# Antibody Fv variants against a bacterial DUF4160 domain-containing protein

Target, a DUF4160 domain-containing protein: MSPTVLRLGAYRFFFYSREESKPHVHVEEGNNTAKFWIEPVELAESHGFTTRKLHKIEQLVEDNVDLILKEWRGFHA

Starting Fv (heavy chain H: and light chain L:, each numbered sequentially): VH: EVQLVQSGAEVKKPGSSVKVSCKASGGLDFSYSISWVRQAPGQGLEWMGGIILALDMANYAQKFQGRVTITADESTSTAYMELSSLRSEDTAVYYCARRRFSRTKAEVSWGQGTLVTVSS VL: NFMLTQPHSVSESPGKTVTISCTRSSGDIDSYSVYWYQQRPGSAPTTVIYRYDKRASGVPDRFSGSIDSSSNSASLTISGLKTEDEADYYCQSKEVNPPYEVFGGGTKLTVL

Folding the sequences together gives this model.
Amino acid sequence: MSPTVLRLGAYRFFFYSREESKPHVHVEEGNNTAKFWIEPVELAESHGFTTRKLHKIEQLVEDNVDLILKEWRGFHA
Amino acid sequence: EVQLVQSGAEVKKPGSSVKVSCKASGGLDFSYSISWVRQAPGQGLEWMGGIILALDMANYAQKFQGRVTITADESTSTAYMELSSLRSEDTAVYYCARRRFSRTKAEVSWGQGTLVTVSS
Amino acid sequence: NFMLTQPHSVSESPGKTVTISCTRSSGDIDSYSVYWYQQRPGSAPTTVIYRYDKRASGVPDRFSGSIDSSSNSASLTISGLKTEDEADYYCQSKEVNPPYEVFGGGTKLTVL
Repeated sequence: MSPTVLRLGAYRFFFYSREESKPHVHVEEGNNTAKFWIEPVELAESHGFTTRKLHKIEQLVEDNVDLILKEWRGFHA
Repeated sequence: EVQLVQSGAEVKKPGSSVKVSCKASGGLDFSYSISWVRQAPGQGLEWMGGIILALDMANYAQKFQGRVTITADESTSTAYMELSSLRSEDTAVYYCARRRFSRTKAEVSWGQGTLVTVSS
Repeated sequence: NFMLTQPHSVSESPGKTVTISCTRSSGDIDSYSVYWYQQRPGSAPTTVIYRYDKRASGVPDRFSGSIDSSSNSASLTISGLKTEDEADYYCQSKEVNPPYEVFGGGTKLTVL
């Protein structure tokens, strides 16, 4: 199950159901996907996104780290 | 220190519109949002709406939906708030506030305020 | 839509400690950043606290912020009160789906 953490514009932020170890979040926009570490915020992998969009997404993750971390901890509790 | 400089005070008639500008000397880019907040005489702070630059997306308080438009021009580092169909209850000081998206440098800077007086 | 509830006024003597509460009516206080602003008469607000408990640049360490998840509230605590601390104080928080912000009703602090 891939629960949604939040939606911002066309971006969906979510967790995979079999996630491990370090806090992270996945993001999708249409067929584009990326993964960001949270502590600290850092791009892990990307498919389809431009560098400019990845920079925008990074800022959105930065703005929402408290929500993402709280949800991540609850998901892995 | 970042300065947000707003346009000057305005006196308006009921039914007209006002557009307030807010220039951020430290710039506007994907790492910021701008909020517009007003304060009627003797009252508290009331959020009107804001714009998230990374999304190019404005959001408005339900009370102002349909009367307010918030925009930003990244090249001039200036945000705008336009309020239409003015009435006497809209007499207030209008503030802009810029928030930085960062865990370690999340700062909010406020403009000096713009008094808008709506009188017949 | 949620509300942030603050006491209308608080007062305390110089040198003492005051705590201003900010209770969130729905949604979790610890999911969304809480900010605190100071406003002196005739002036624009200035930021005191960001992200729950972080002091803004130039704010004395006698100002502190905290949250309590069990009561769904945030608090601004000012120790060693000075007459210059007399002002209105506002808390602020947000939602993100869709994005919107809410201010508390404000608290007038009197230092006597």

All structures and binding effects described here were predicted by computation, not measured.

## CDR-L2, CDR-H1 and neighboring loops

Introduced into the starting Fv, L:R51->K produced essentially no change in predicted binding. The CDR-L2 arginine had formed a salt bridge with target D66, whereas lysine only grazed target E62. That bridge seemed to contribute little, at least while the position stayed positive. The starting Fv remained the parent sequence, the best design so far and the basis for the next candidate.

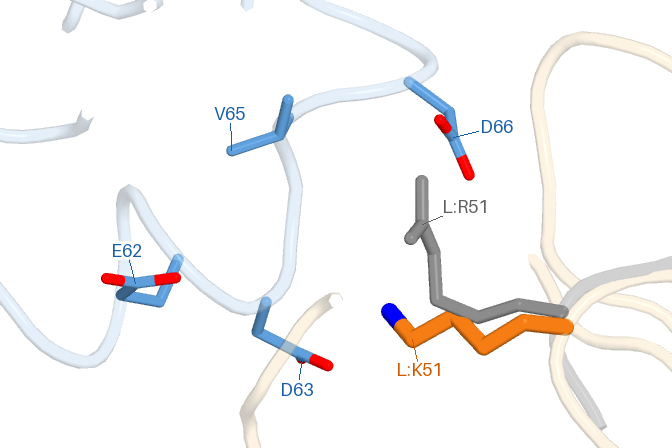
L:R51->K near target E62, D63, V65 and D66, with the old side chain in gray, the new one in orange and target residues in blue. Throughout, dashed lines are the polar contacts of just the one model drawn; a bond that most other predictions lack is treated as absent in the text.

H:F30->N + L:Y32->N left the Fv a weaker predicted binder. In CDR-H1, H:F30 had rested against R52, H55 and K56 on a target helix, and the small, polar asparagine reached only K56. L:N32 lost the tyrosine's faint contact with target L67, while L:N97 picked up target L6. Reduced packing on the helix was a plausible cause, but the mutations were not tested separately, and neither was kept.

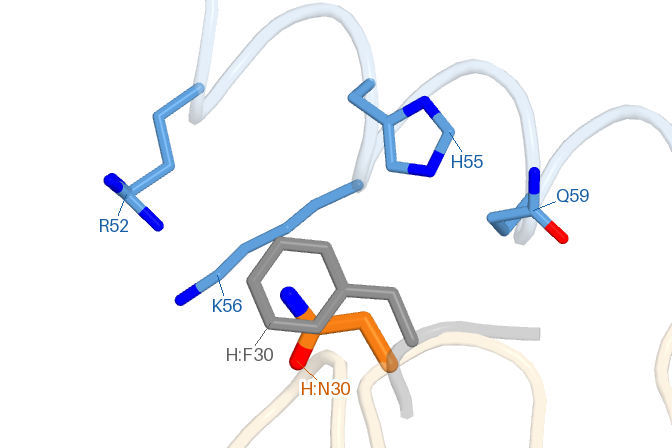
H:F30->N beside target R52, H55, K56 and Q59.

## CDR-L1 around target L67 and K70

In simulations of the complex, the L:D30->W + L:S31->D candidate was predicted to bind far less favorably than the parent sequence. Tryptophan still lay against target K70 but could not replace the salt bridge of L:D30. L:D31 formed its own bridge to K70 in place of the serine's hydrogen bond, yet also sat close to target E71. Repulsion between these acids may have added to the cost of losing L:D30.

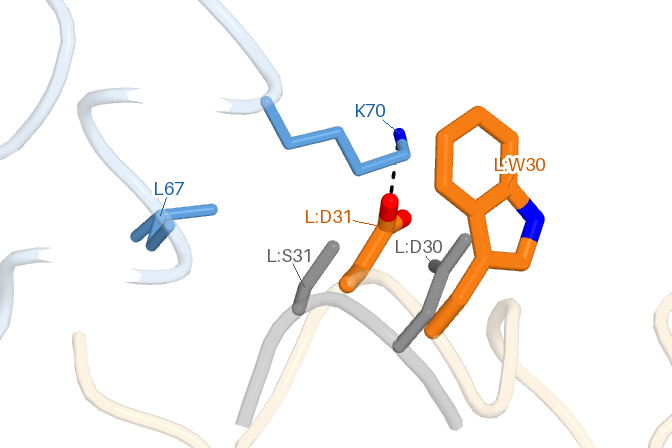
L:D30->W + L:S31->D with target L67 and K70.

Placed in the parent sequence, H:I52->W + L:Y32->I produced a loss in predicted binding. H:I52 had only brushed target L60, as L:Y32 had target L67, and neither replacement held a stable contact. Elsewhere, H:F30, H:A54 and H:L55 lost their packing on target R52, K56 and Y11, respectively, while L:V96 reached target L8 and L:N97 reached target R7. This suggested an unfavorable shift in how the Fv sat, possibly to accommodate the tryptophan.

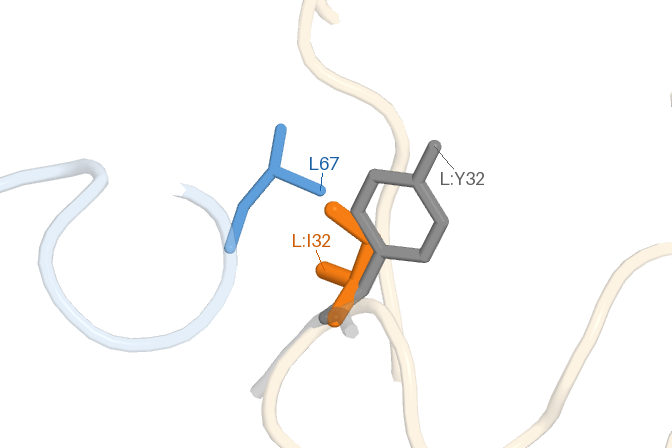
L:Y32->I next to target L67.

L:D28->W + L:S31->Q made the Fv a weaker binder in the model. L:D28 had formed a salt bridge with target K70, and the tryptophan found no lasting partner. L:Q31 packed against target L67 and K70 and hydrogen-bonded to E71. These new contacts apparently did not make up for the missing charge pair, although the glutamine could have carried a cost of its own.

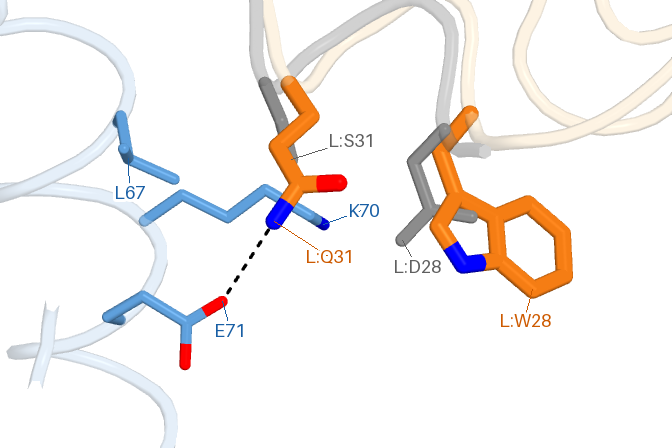
L:D28->W + L:S31->Q with target L67, K70 and E71.

In complex with the target, the L:S31->A candidate was predicted to bind more favorably than the parent sequence. Alanine gave up the serine's hydrogen bond to target K70, packed against target L67 and made a backbone-to-backbone hydrogen bond with it. L:Y32 also settled onto L67, and L:V96 onto target L6. A small nonpolar side chain probably let the loop sit closer to the leucine. This candidate became the parent sequence.

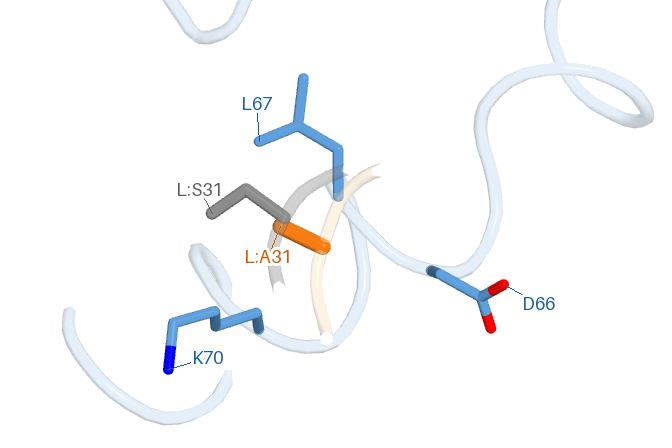
L:S31->A beside target D66, L67 and K70.

## CDR-H2, CDR-L1 and CDR-H1 along the target helices

Introduced into the new parent sequence, H:A54->V lowered predicted binding. Valine touched target K56 and L60 just as alanine had, but the surrounding interface changed. H:R99 lost its salt bridge to target D63, H:S31 left target Q59, and H:R103 traded packing on target V65 for salt bridges to E58 and E62. The branched side chain may have been too large for this spot, displacing the heavy-chain loops. Alanine was retained.

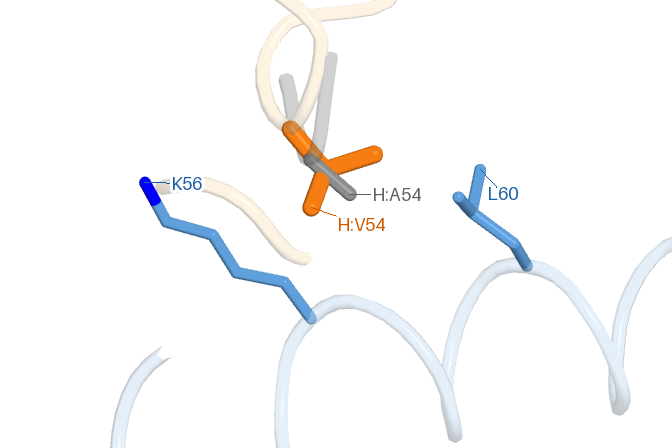
H:A54->V against target K56 and L60.

L:D30->G left the Fv with weaker computed binding. The aspartate had both packed against target K70 and paired with its charge, while glycine made only glancing contact with target D66. This single mutation supported a role for L:D30 in holding K70, though glycine may also have loosened the loop.

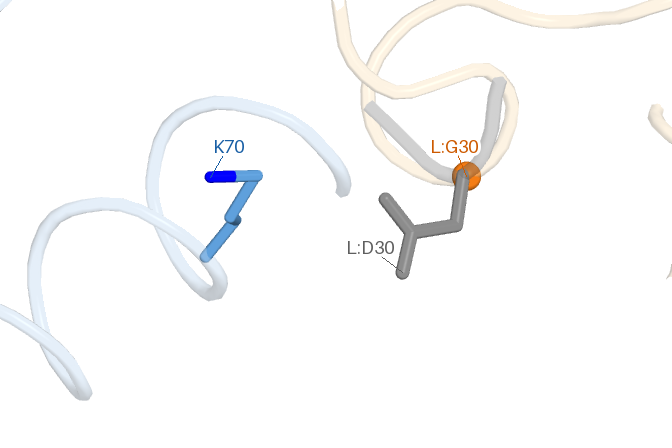
L:D30->G near target K70.

In simulations, the H:F30->Y + L:P99->I candidate was predicted to bind about as favorably as the parent sequence. Tyrosine kept the packing on target H55 and K56 but not on R52. In CDR-L3, isoleucine packed against target L8, which proline had scarcely reached. Either both changes were tolerated or their effects cancelled, and neither was carried forward.

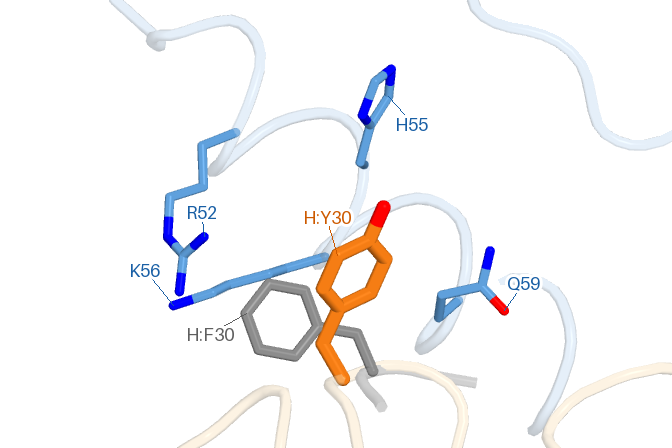
H:F30->Y with target R52, H55, K56 and Q59.

## CDR-H3, CDR-L3 and the flanking loops

Added to the parent sequence, H:R103->V + L:N97->W produced a gain in predicted binding. H:V103 kept the arginine's contact with target V65, packed against target E62 as well, and hydrogen-bonded to E62 through its backbone. L:N97 had touched target L6 and hydrogen-bonded to the backbone of R7, whereas tryptophan lay across L8 and G9. L:V96 moved from target L6 to N64. Both new side chains brought nonpolar surface to hydrophobic target residues, so either could have driven the gain. Both entered the parent sequence.

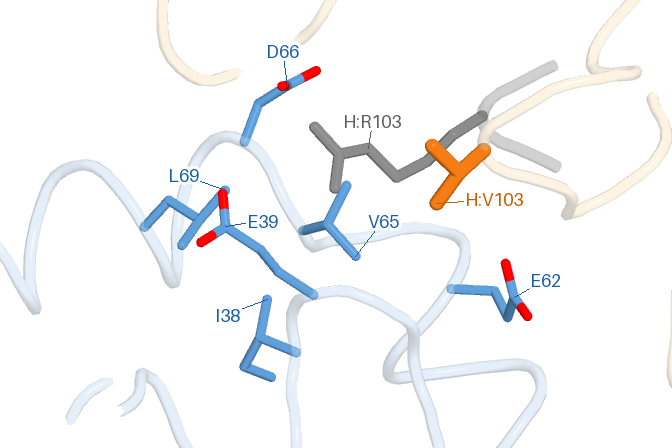
H:R103->V among target I38, E39, E62, V65, D66 and L69.

H:F30->L left the Fv a far weaker predicted binder. In this parent sequence, phenylalanine lay against target R52 and K56, and leucine instead touched H55 and K56. That modest change in contacts did not explain so large a loss. Together with the tyrosine and asparagine candidates, it suggested that a flat aromatic ring suited this stretch of helix and that hydrophobicity alone was not enough.

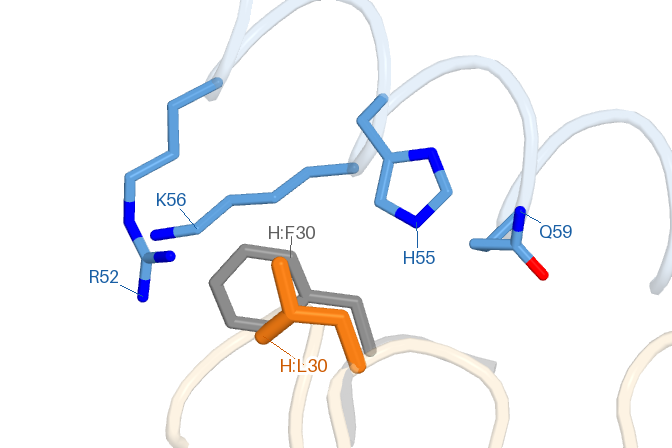
H:F30->L facing target R52, H55, K56 and Q59.

In the modelled complex, the H:F101->L + H:V103->Y candidate was predicted to bind more favorably than the parent sequence. H:L101 preserved the packing on target Q59 and D63 and added a backbone-to-backbone hydrogen bond with D63. H:Y103 kept the valine's contacts with target E62 and V65 and extended to D66, both packing against it and hydrogen-bonding to it. L:Y52 lost contact with D66, while L:W97 gained target R7. Leucine may have let the backbone approach the helix, and tyrosine offered a ring and a hydroxyl to a partly nonpolar, partly acidic surface. Their shares were not separated, and the pair joined the parent sequence.

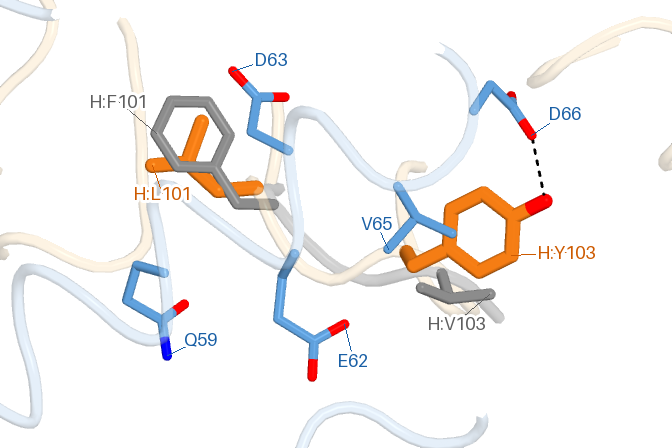
H:F101->L + H:V103->Y along target Q59, E62, D63, V65 and D66.

Introduced into that parent sequence, the reversion H:Y103->R produced a loss in computed binding. Arginine kept the backbone hydrogen bond to target E62 and the packing on V65, and it hydrogen-bonded to the backbone of target I38. However, it no longer packed on E62 or engaged D66, where L:Y52 returned. H:L101 also lost its backbone bond to target D63. Tyrosine thus appeared to seat CDR-H3 better than a positive charge did, despite the nearby acids, and it was retained.

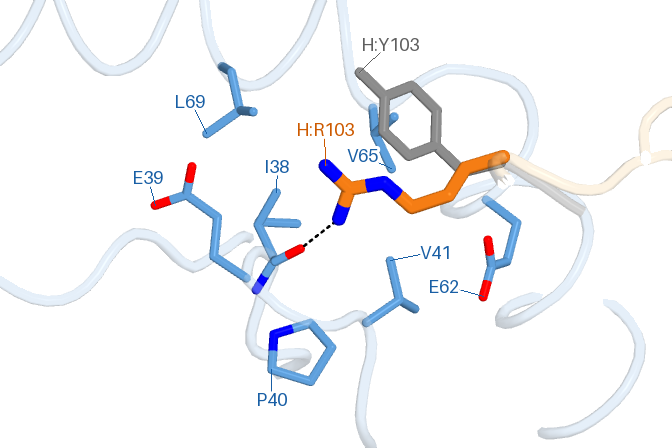
H:Y103->R near target I38, E39, E62, V65 and L69.

H:L101->Y + H:S102->D made the Fv a much weaker binder in the predictions. H:L101 had packed against target Q59 and D63, and H:S102 had lightly touched Q59 and E62. The candidate could not be placed reliably on the target, so its contacts were unknown. Crowding by the tyrosine and repulsion between the aspartate and target E62 were possible explanations.

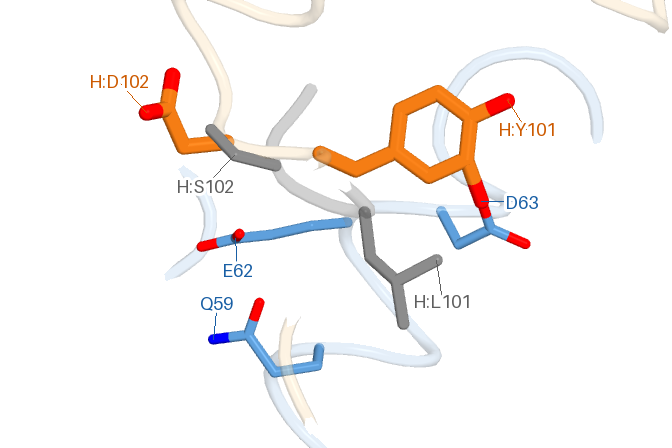
H:L101->Y + H:S102->D with target Q59, E62 and D63.

In simulations, the H:R99->G + L:D28->F candidate showed far less favorable computed binding than the parent sequence. The mutations removed the side chains that had formed salt bridges with target D63 and K70, respectively. No dependable binding geometry emerged to show what replaced them. Losing charge pairing on both chains was a likely cause, though neither mutation could be blamed alone, and the parent sequence stayed unchanged.

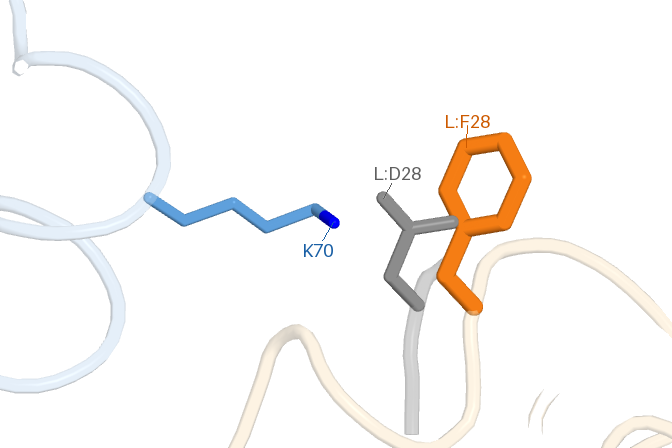
L:D28->F near target K70, with the candidate superimposed on the pose of the parent sequence.

## The interface as a whole

The best design carried H:F101->L + H:R103->Y + L:S31->A + L:N97->W. It was predicted to bind far better than the starting Fv, and its interface was modelled with confidence.

Final sequence: VH: EVQLVQSGAEVKKPGSSVKVSCKASGGLDFSYSISWVRQAPGQGLEWMGGIILALDMANYAQKFQGRVTITADESTSTAYMELSSLRSEDTAVYYCARRRLSYTKAEVSWGQGTLVTVSS VL: NFMLTQPHSVSESPGKTVTISCTRSSGDIDAYSVYWYQQRPGSAPTTVIYRYDKRASGVPDRFSGSIDSSSNSASLTISGLKTEDEADYYCQSKEVWPPYEVFGGGTKLTVL

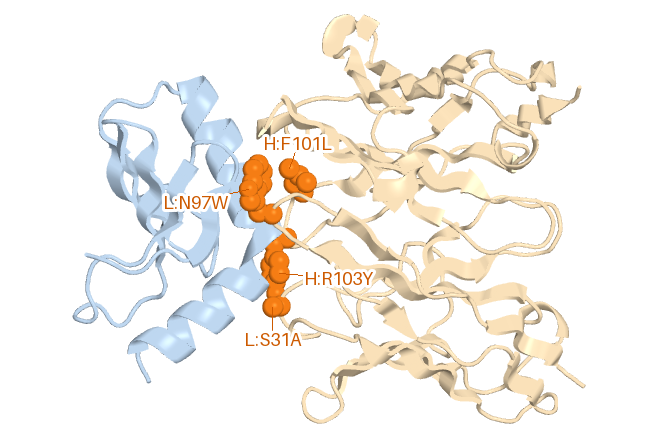
The final complex, with the target in pale blue, the Fv in pale orange and the side chains that differ from the start as orange spheres.

The predictions favored a binder that matched the charges on the target helices: acidic L:D28 and L:D30 against target K70, and basic H:R99 and L:K94 against target D63. Around these, they favored an aromatic ring at H:30 against target H55 and K56, and tyrosine at H:103 across target E62, V65 and D66. Small, nonpolar alanine was preferred at H:54, facing target K56 and L60, and at L:31, facing target L67.

The best design also placed H:L101 on target Q59 and D63, and L:W97 over target R7, L8 and G9, although each arrived with a partner mutation. H:L55, never varied, covered the hydrophobic patch of target L8, Y11 and L60.

The predictions disfavored extra bulk at H:54, a nonaromatic residue at H:30 and removal of the aspartates near target K70. On the less certain evidence of paired mutations, they also argued against tryptophan at H:52, loss of H:R99, and new acids beside target E62 or E71.